# Editing a nanobody against RteC

The target was the RteC protein from Dysgonomonas, possibly a single domain of it: MYCQKAIVVIGIELSLLEKHFCHPERFIKEQTLKSNLYVIPRSKDLGIVALVEIAESLFLSKGILNSEGKPASRKQIANIFELMFNVSFGDIYKKADEIYRRKPFNLTKALDALKFLLSKESRRRDEL

The starting nanobody, numbered sequentially rather than by an antibody scheme, was: QVQLVESGGGLVQPGGSLRLSCAASGSDFDFPIMGWYRQAPGKQRELVAHIDYEGRTDYADSVKGRFTISRDNAKNTVYLQMNSLKPEDTAVYYCNEPPLFYDFDDDDYDLEYFSWGQGTQVTVSS

Predicted structure:
């Protein structure tokens, strides 16, 4: 091995490692995951309001862990949603507080909609 | 295409009662949320009540304690029981299904985006 391609063994093929070693800025860039998915921010179907409610629910579960093995913060979870769907939530702490100011009927409106969709599909499959 | 048909309206004296029905025509009537709305002469259409698939309800302040929304999922029918009727309740009453992620807290949400049927007339007059 006359360049560092064999030294960078991370379970990927040698041609990929050689490309990244000889072009370090391209290797760093290729490690960054980028989504081409999006939501329409004020969609009547699925938009920012629904995504924030889902993210808050995941935060409350305490099941999503950071690199220290501790529950991830609201901001960490929100940042991943923003990356995944190419949107901005703005101030996630303010948006989370707005959820708890909802009327009782509306508190879980996005989760209830998702639960309904899953239940409807389950009923459809049972009728087959 | 699913059509919603309102019925049960009529003329009633103040203090009287009426029961409105909203029935779907079609095979795929499976609505997560259903609502009753009304439009009085010369006024904009307004929300009266909502009911979700599990039977949770929400009411306009002007009808709380007097009106009861209910649903029968097996019959694809939603009802509005109206008690202690007042002249101010005189309106055409409509039922509709809001969009799945409808924001009921957003006062700016324009009901003109809904597709409306003919409704059923309720007249409260002495």
């Amino acid at each position: 091995m006359y360049c560092q391609k064999a030294i960078v063994v991370i379970g990927i093929e040698l041609s990929l490692l050689e490309k990244h070693f000889c072009h370090p800025e391209r290797f760093i860039k290729e490690q960054t995951l980028k989504s081409n998915l999006y939501v329409i921010p004020r969609s009547k179907d699925l938009g920012i309001v629904a995504l924030v409610e889902i993210a808050e629910s995941l935060f409350l579960s305490k099941g999503i862990l950071n690199s220290e093995g501790k529950p991830a913060s609201r901001k960490q979870i929100a940042n991943i949603f923003e990356l995944m769907f190419n949107v901005s939530f703005g101030d996630i702490y303010k948006k989370a507080d707005e959820i708890y100011r909802r009327k009782p009927f509306n508190l879980t409106k996005a989760l209830d909609a998702l639960k309904f969709l899953l239940s409807k599909e389950s009923r459809r499959r049972d009728e087959l | 295409q699913v059509q919603l048909v309102e019925s049960g309206g009529g003329l009633v004296q103040p203090g009287g009662s009426l029961r409105l029905s909203c029935a779907a025509s079609g095979s795929d009537f499976d609505f997560p949320i259903m609502g009753w709305y009304r439009q009085a002469p010369g006024k904009q259409r307004e929300l009266v009540a909502h009911i979700d698939y599990e039977g949770r309800t929400d009411y306009a302040d002007s009808v709380k304690g007097r009106f009861t929304i209910s649903r029968d999922n097996a019959k694809n029918t939603v009802y509005l029981q109206m008690n202690s009727l007042k002249p101010e309740d005189t309106a055409v009453y409509y039922c509709n299904e809001p969009p799945l992620f409808y924001d009921f807290d957003d006062d700016d949400y324009d009901l003109e985006y809904f597709s409306w049927g003919q409704g059923t007339q309720v007249t409260v007059s002495s």

All structures and binding effects here came from computation rather than measurement.

## Round 1: Y53->L and D105->P

With Y53->L in CDR2 and D105->P in CDR3, the nanobody was expected to be a stronger binder. Leucine lay against the target's F116, as tyrosine had. Proline gave up the aspartate's hydrogen bond to target N106 and only grazed K109. Elsewhere, binder D103 lost its salt bridge, while D58 gained one with target K103 and F101 reached target L117. Proline restricts the backbone and may have resettled the loop, though neither edit was tested alone. This variant became the parent sequence.

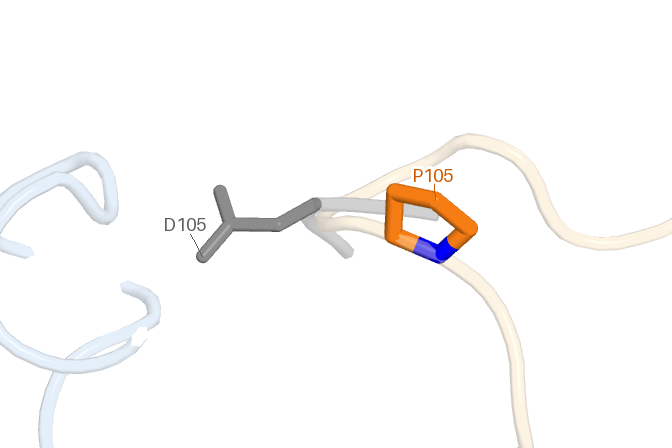
D105->P with the old binder laid onto the new pose, the old side chain gray and the new orange; target residues, blue in these close-ups, are too distant to appear. These views use one predicted model apiece and draw its polar contacts as dashes; the description keeps to bonds found in a majority of the models.

## Round 2: P32->L, L53->Y and E54->D

Combining P32->L in CDR1 with L53->Y and E54->D in CDR2 gave what was expected to be a stronger binder. Proline had met only the target's F116, whereas leucine also covered D112 and A113, plausibly filling out a hydrophobic patch on that helix. The restored tyrosine stayed against F116, and the shorter D54 lost the salt bridge to target K115. Binder D103 also gained a backbone hydrogen bond with target R42. All three edits were carried forward.

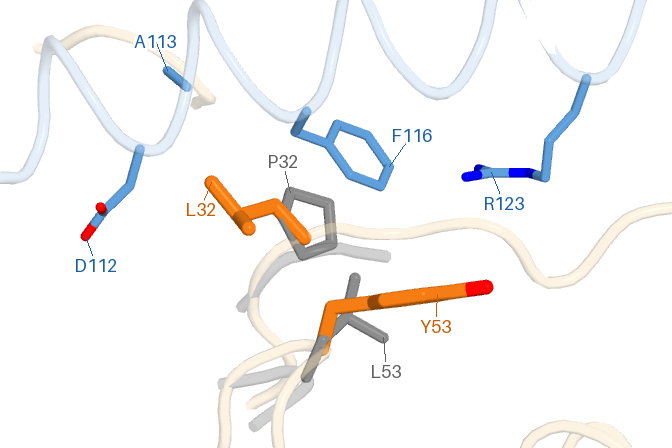
P32->L and L53->Y with target D112, A113, F116 and R123.

## Round 3: D107->W and Y113->Q

The CDR3 edits D107->W and Y113->Q were expected to make a weaker binder than the parent sequence. Aspartate had hydrogen-bonded to the backbone of target K103, and tryptophan lost that bond, resting against N106 and K109 instead. Glutamine kept the tyrosine's contacts with target K44. Binder D103 lost its backbone-to-backbone bond with target R42, so disturbed loop contacts may have contributed. Neither edit was kept.

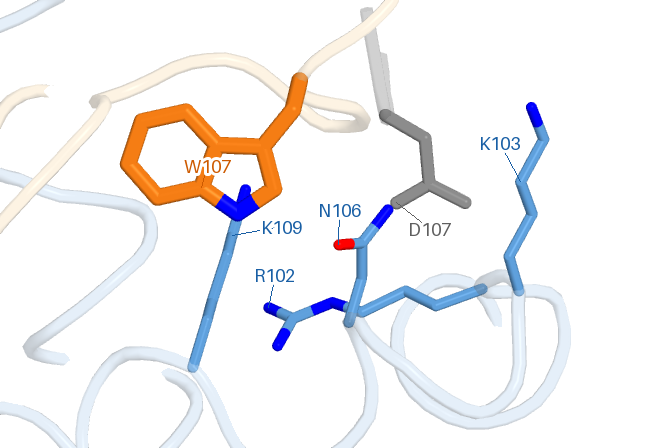
D107->W with target R102, K103, N106 and K109.

## Round 4: Y102->F and Y113->R

A much weaker binder was expected from Y102->F and Y113->R, both in CDR3. Y102 had only brushed the target, and F102 made a backbone hydrogen bond to target K109. Arginine stayed beside target K44 but lost the hydrogen bond, and put one positive charge near another. The pose shifted, and binder D103 lost its hold on target P41 and R42. The parent sequence stood.

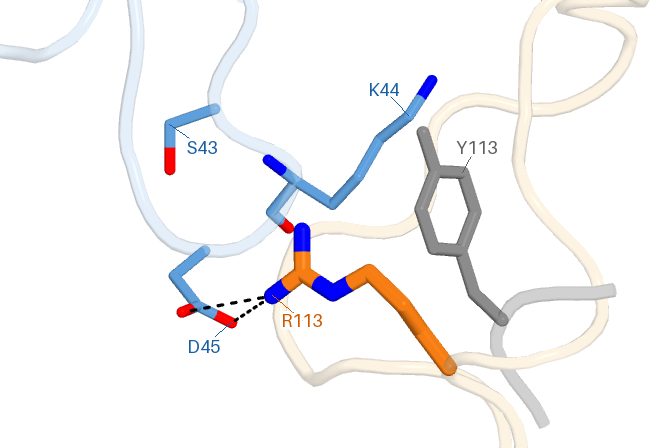
Y113->R with target S43, K44 and D45.

## Round 5: R56->Y and Y113->T

Pairing R56->Y in CDR2 with Y113->T in CDR3 produced a variant expected to be a much weaker binder. Arginine had lain against the target's F105 and formed a salt bridge with D112. Tyrosine could not replace the charge and hardly reached F105, while the short threonine lost target K44. The pose moved, perhaps because two separate footholds went at once, and both edits were dropped.

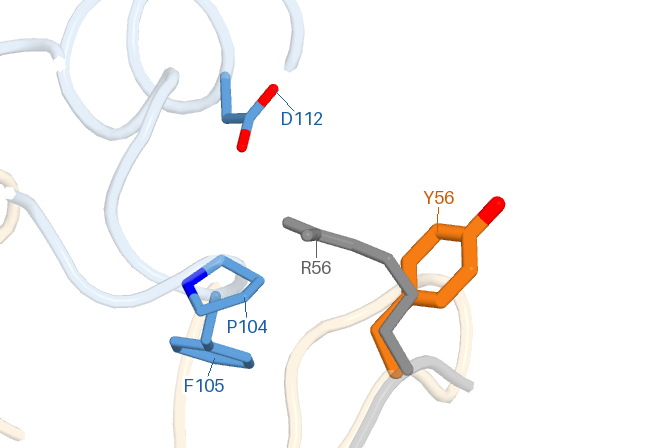
R56->Y with target P104, F105 and D112.

## Round 6: H50->Y and R56->Y

After H50->Y and R56->Y in CDR2, the design was expected to be a much weaker binder. Both original residues had touched target F105. The variant could not be placed reliably on the target, so its contacts were unknown. Crowding around F105 and the loss of the arginine's charge were possible causes. The parent sequence was unchanged.

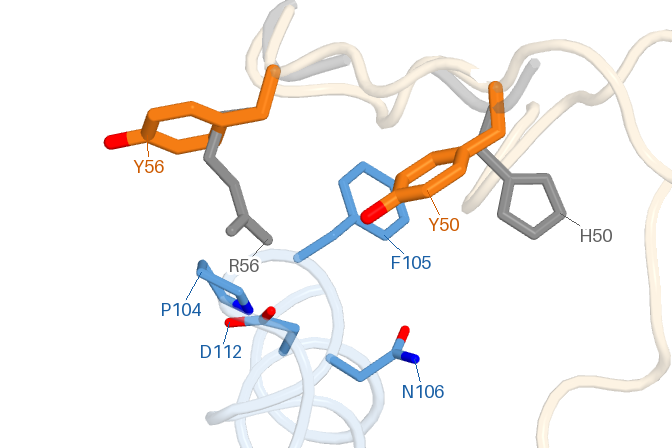
R56->Y and H50->Y laid onto the earlier design's pose, with target P104, F105, N106 and D112.

## Round 7: D28->T and Y113->W

D28->T in CDR1 and Y113->W in CDR3 yielded what was expected to be a stronger binder. Aspartate had just skimmed target K120, and threonine made no lasting contact. Tryptophan stayed against target K44, though without the backbone hydrogen bond, and binder Y102 settled against target K109. A broad aromatic ring can cradle a lysine side chain, which may have helped, but the edits were not separated. Both entered the parent sequence.

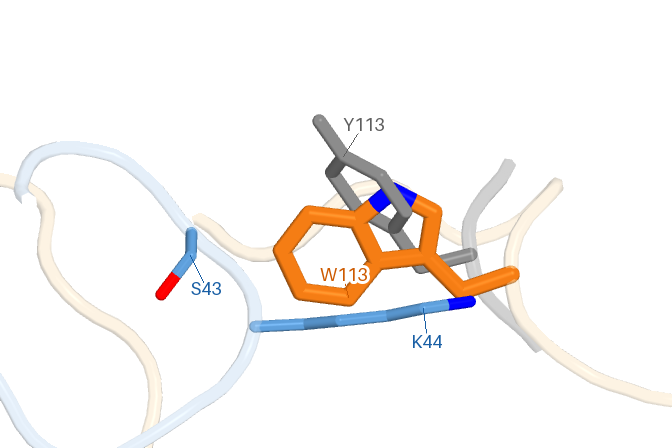
Y113->W with target S43 and K44.

## Round 8: R56->Y and L100->P

The variant with R56->Y in CDR2 and L100->P in CDR3 was expected to be a much weaker binder. Tyrosine kept contact with target F105 but lost the salt bridge to D112. Leucine had covered target A113, F116 and L117, whereas proline only grazed K109 and A113. The neighboring binder residue F101 also lost target A50, suggesting that hydrophobic packing suffered along with the charge pairing. The edits were discarded.

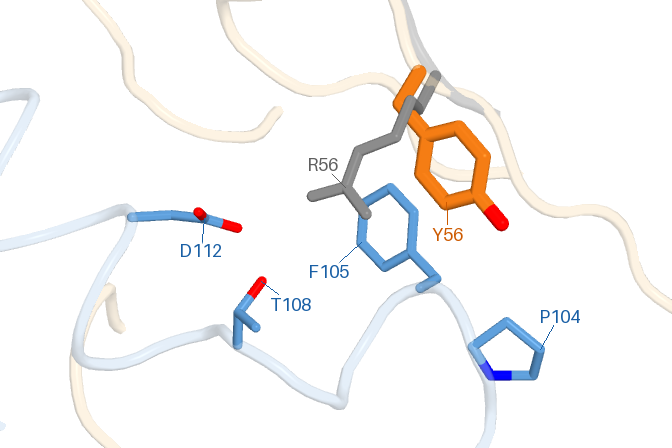
R56->Y with target P104, F105, T108 and D112.

## Round 9: L32->I and Y102->N

Making L32->I in CDR1 and Y102->N in CDR3 led to a design expected to be a weaker binder. Isoleucine touched the same target residues as leucine. Asparagine preserved the hydrogen bond to target K109 but not the ring's packing against it, hinting that the bond was only part of the tyrosine's contribution. Binder D30 and F101 also lost target K120 and A50, respectively. The parent sequence stayed.

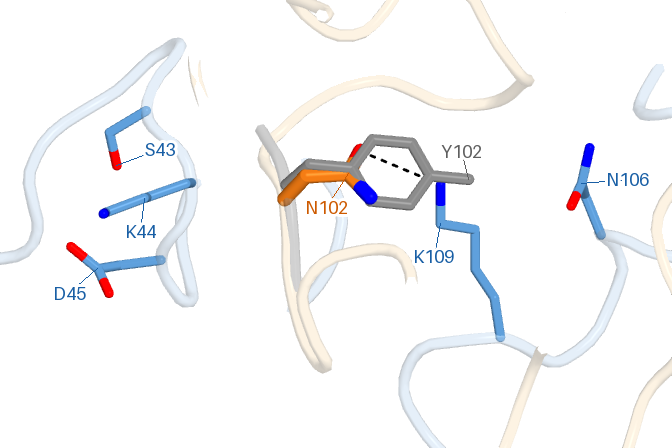
Y102->N with target S43, K44, D45, N106 and K109.

## Round 10: F31->H and R56->Y

A weaker binder was also expected from F31->H in CDR1 together with R56->Y in CDR2. Position 31 had only a glancing contact with target F116, before and after. Tyrosine again lost the salt bridge to target D112 and most of the contact with F105. The drop was smaller than in earlier pairings with R56->Y, suggesting that the partner edits there had added costs of their own. Neither edit was retained.

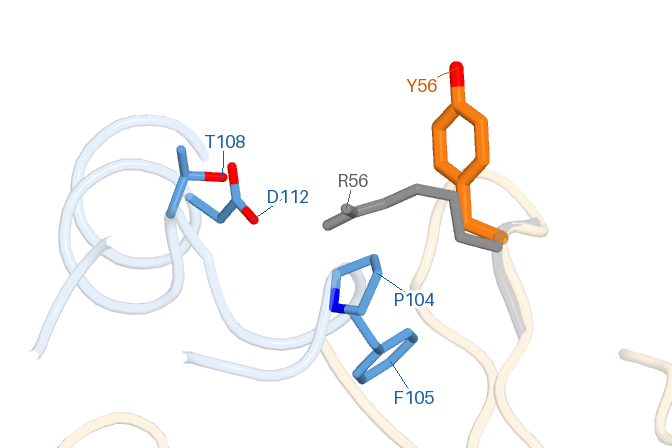
R56->Y with target P104, F105, T108 and D112.

## Round 11: R56->S, F101->Y and Y102->G

With R56->S in CDR2 and F101->Y and Y102->G in CDR3, the nanobody was expected to be a much weaker binder. No dependable complex emerged. In the parent sequence, F101 sat in a largely hydrophobic pocket lined by target D45, L46, A50, A110, A113, L114 and L117, where an added hydroxyl might fit poorly. The other edits removed the side chains that had engaged target D112 and K109, so the cause could not be narrowed down. All three were dropped.

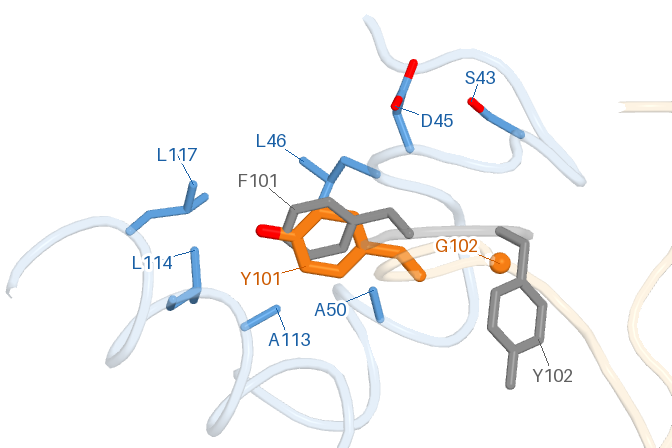
F101->Y and Y102->G with target S43, D45, L46, A50, A113, L114 and L117.

## Round 12: D58->W, F104->W and D106->Y

D58->W in CDR2, joined by F104->W and D106->Y in CDR3, was expected to give a much weaker binder. W58 still met target F105 but lost the salt bridge to K103. Position 104 traded its contact with target R42 for a backbone hydrogen bond to N106, and Y106 found no steady partner. Binder F101, Y102 and D103 each lost some packing, so the added bulk may have unsettled CDR3. The parent sequence remained.

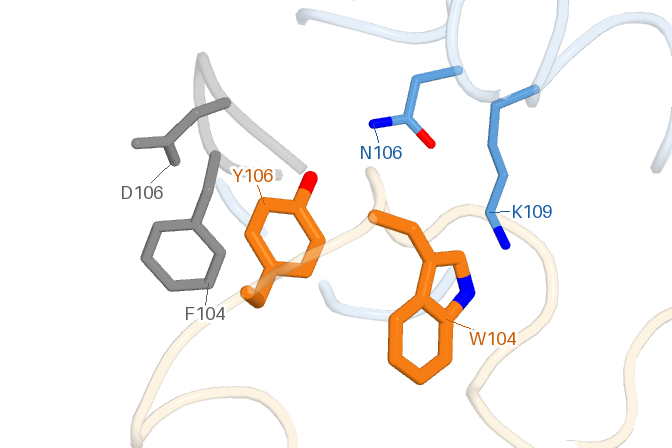
F104->W and D106->Y with target N106 and K109, the old binder laid onto the new pose.

## Round 13: D30->V and F101->E

The design carrying D30->V in CDR1 and F101->E in CDR3 was expected to be a much weaker binder. Its position on the target was uncertain. Valine could not reproduce the aspartate's salt bridge with target R123, and glutamate would have had to bury a charge in the hydrophobic pocket, near target D45. Either could have been costly, and neither was kept.

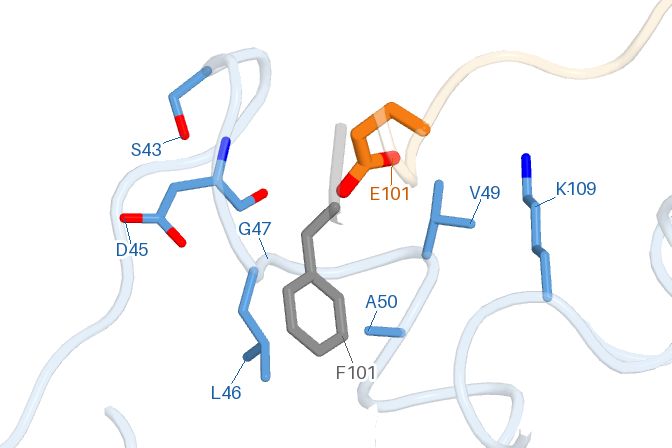
F101->E laid onto the earlier design's pose, with target S43, D45, L46, G47, V49, A50 and K109.

## Round 14: F101->M and W113->A

From F101->M and W113->A in CDR3 came a variant expected to be a much weaker binder. Methionine occupied the pocket and added a backbone hydrogen bond with target D45, but missed A50 and L117, so it probably filled the space less fully than the ring. Alanine lost the contact with target K44. Both edits were set aside.

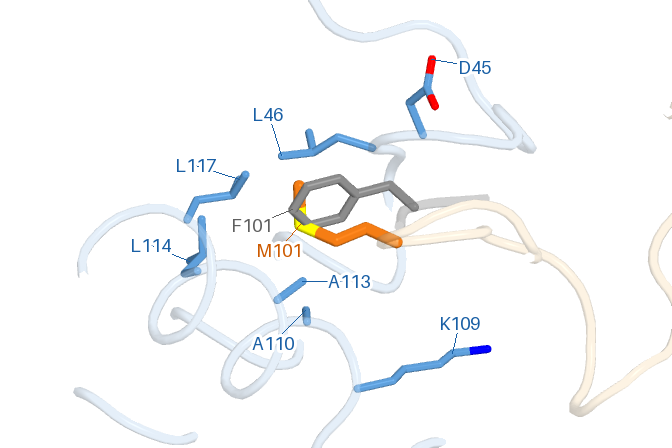
F101->M with target D45, L46, K109, A110, A113, L114 and L117.

## Round 15: I33->V and R56->G

I33->V in CDR1 and R56->G in CDR2 left the nanobody expected to be a weaker binder. Valine maintained the isoleucine's contact with target F105. Glycine scarcely touched that ring and had no side chain to pair with target D112, which seemed the likelier source of the loss. The parent sequence was retained.

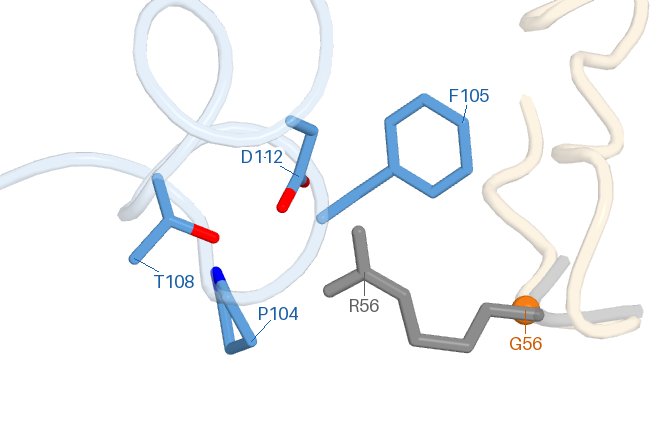
R56->G with target P104, F105, T108 and D112.

## Round 16: L32->V and F101->L

Given L32->V in CDR1 and F101->L in CDR3, the design was expected to be a much weaker binder. It had no trustworthy binding arrangement to inspect. Both replacements were hydrophobic but smaller, and may have left gaps beside target F116 and inside the pocket. They were not carried forward.

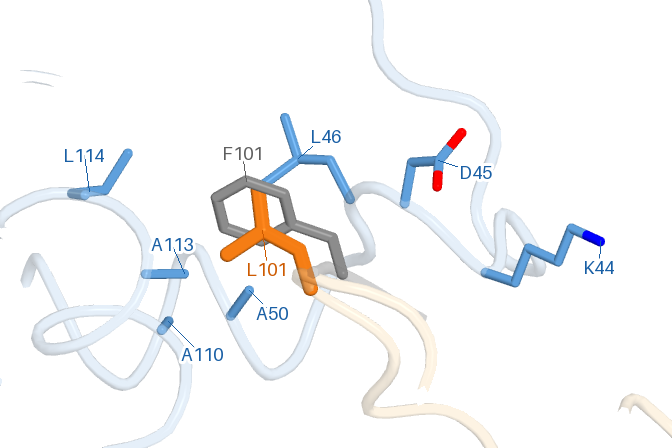
F101->L with target K44, D45, L46, A50, A110, A113 and L114.

## Round 17: T28->D, F101->G and W113->D

A much weaker binder was expected when T28->D in CDR1 accompanied F101->G and W113->D in CDR3. Again, the complex could not be modelled with confidence. T28 had made no lasting contact, but glycine would have left the target's pocket empty, and aspartate removed the ring beside target K44. None of these edits was kept.

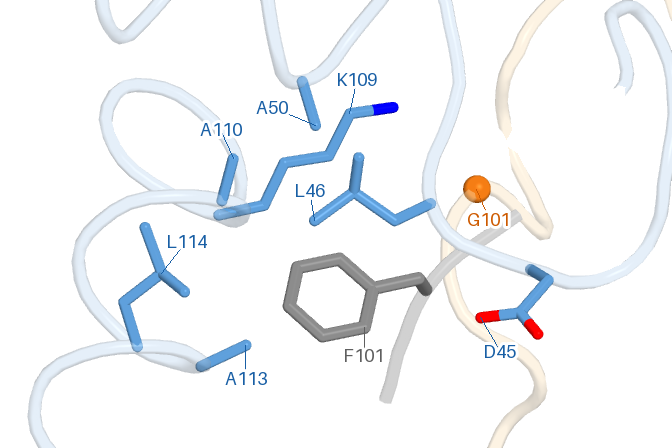
F101->G laid onto the earlier design's pose, with target D45, L46, A50, K109, A110, A113 and L114.

## What the predictions favor

The best design came from round 7. It carried D28->T, P32->L, E54->D, D105->P and Y113->W, had a confidently modelled interface, and was expected to be a much stronger binder than the start.

Its sequence was: QVQLVESGGGLVQPGGSLRLSCAASGSTFDFLIMGWYRQAPGKQRELVAHIDYDGRTDYADSVKGRFTISRDNAKNTVYLQMNSLKPEDTAVYYCNEPPLFYDFPDDDYDLEWFSWGQGTQVTVSS

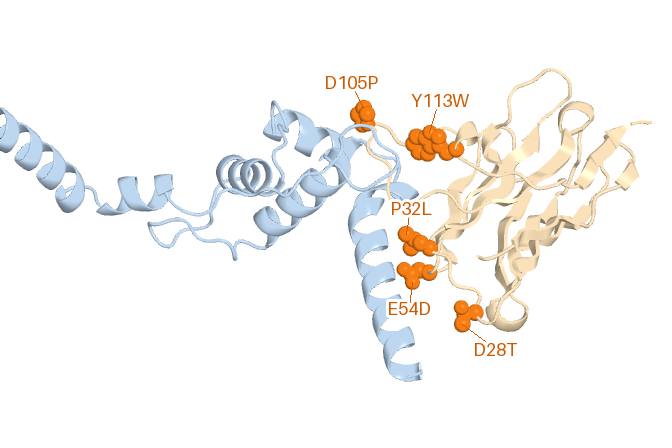
The final complex, with the target pale blue, the binder pale orange and side chains that differ from the start as orange spheres.

Because edits always came in groups, the preferences at individual positions are inferences. The predictions favor a hydrophobic center, with binder F101 in the pocket between the target's D45–L46 loop and its helices. Every variant replacing that phenylalanine fared much worse. Beside it, they favor leucines at binder positions 32 and 100, which cover target A113 and F116, with Y53 also against F116.

Around that center, the predictions favor complementary charges: binder R56 with target D112, D58 with K103, and D30 with R123. R56 and D58 also join binder I33, H50 and D52 around target F105. In CDR3, they favor tyrosine at 102 against target K109, a large aromatic at 113 against K44, and D103 hydrogen-bonding to the target backbone around R42 and I48.

The changes to avoid are shrinking the hydrophobic anchors, putting polar groups into the pocket, and trading the salt bridges of R56 or D58 for aromatic bulk.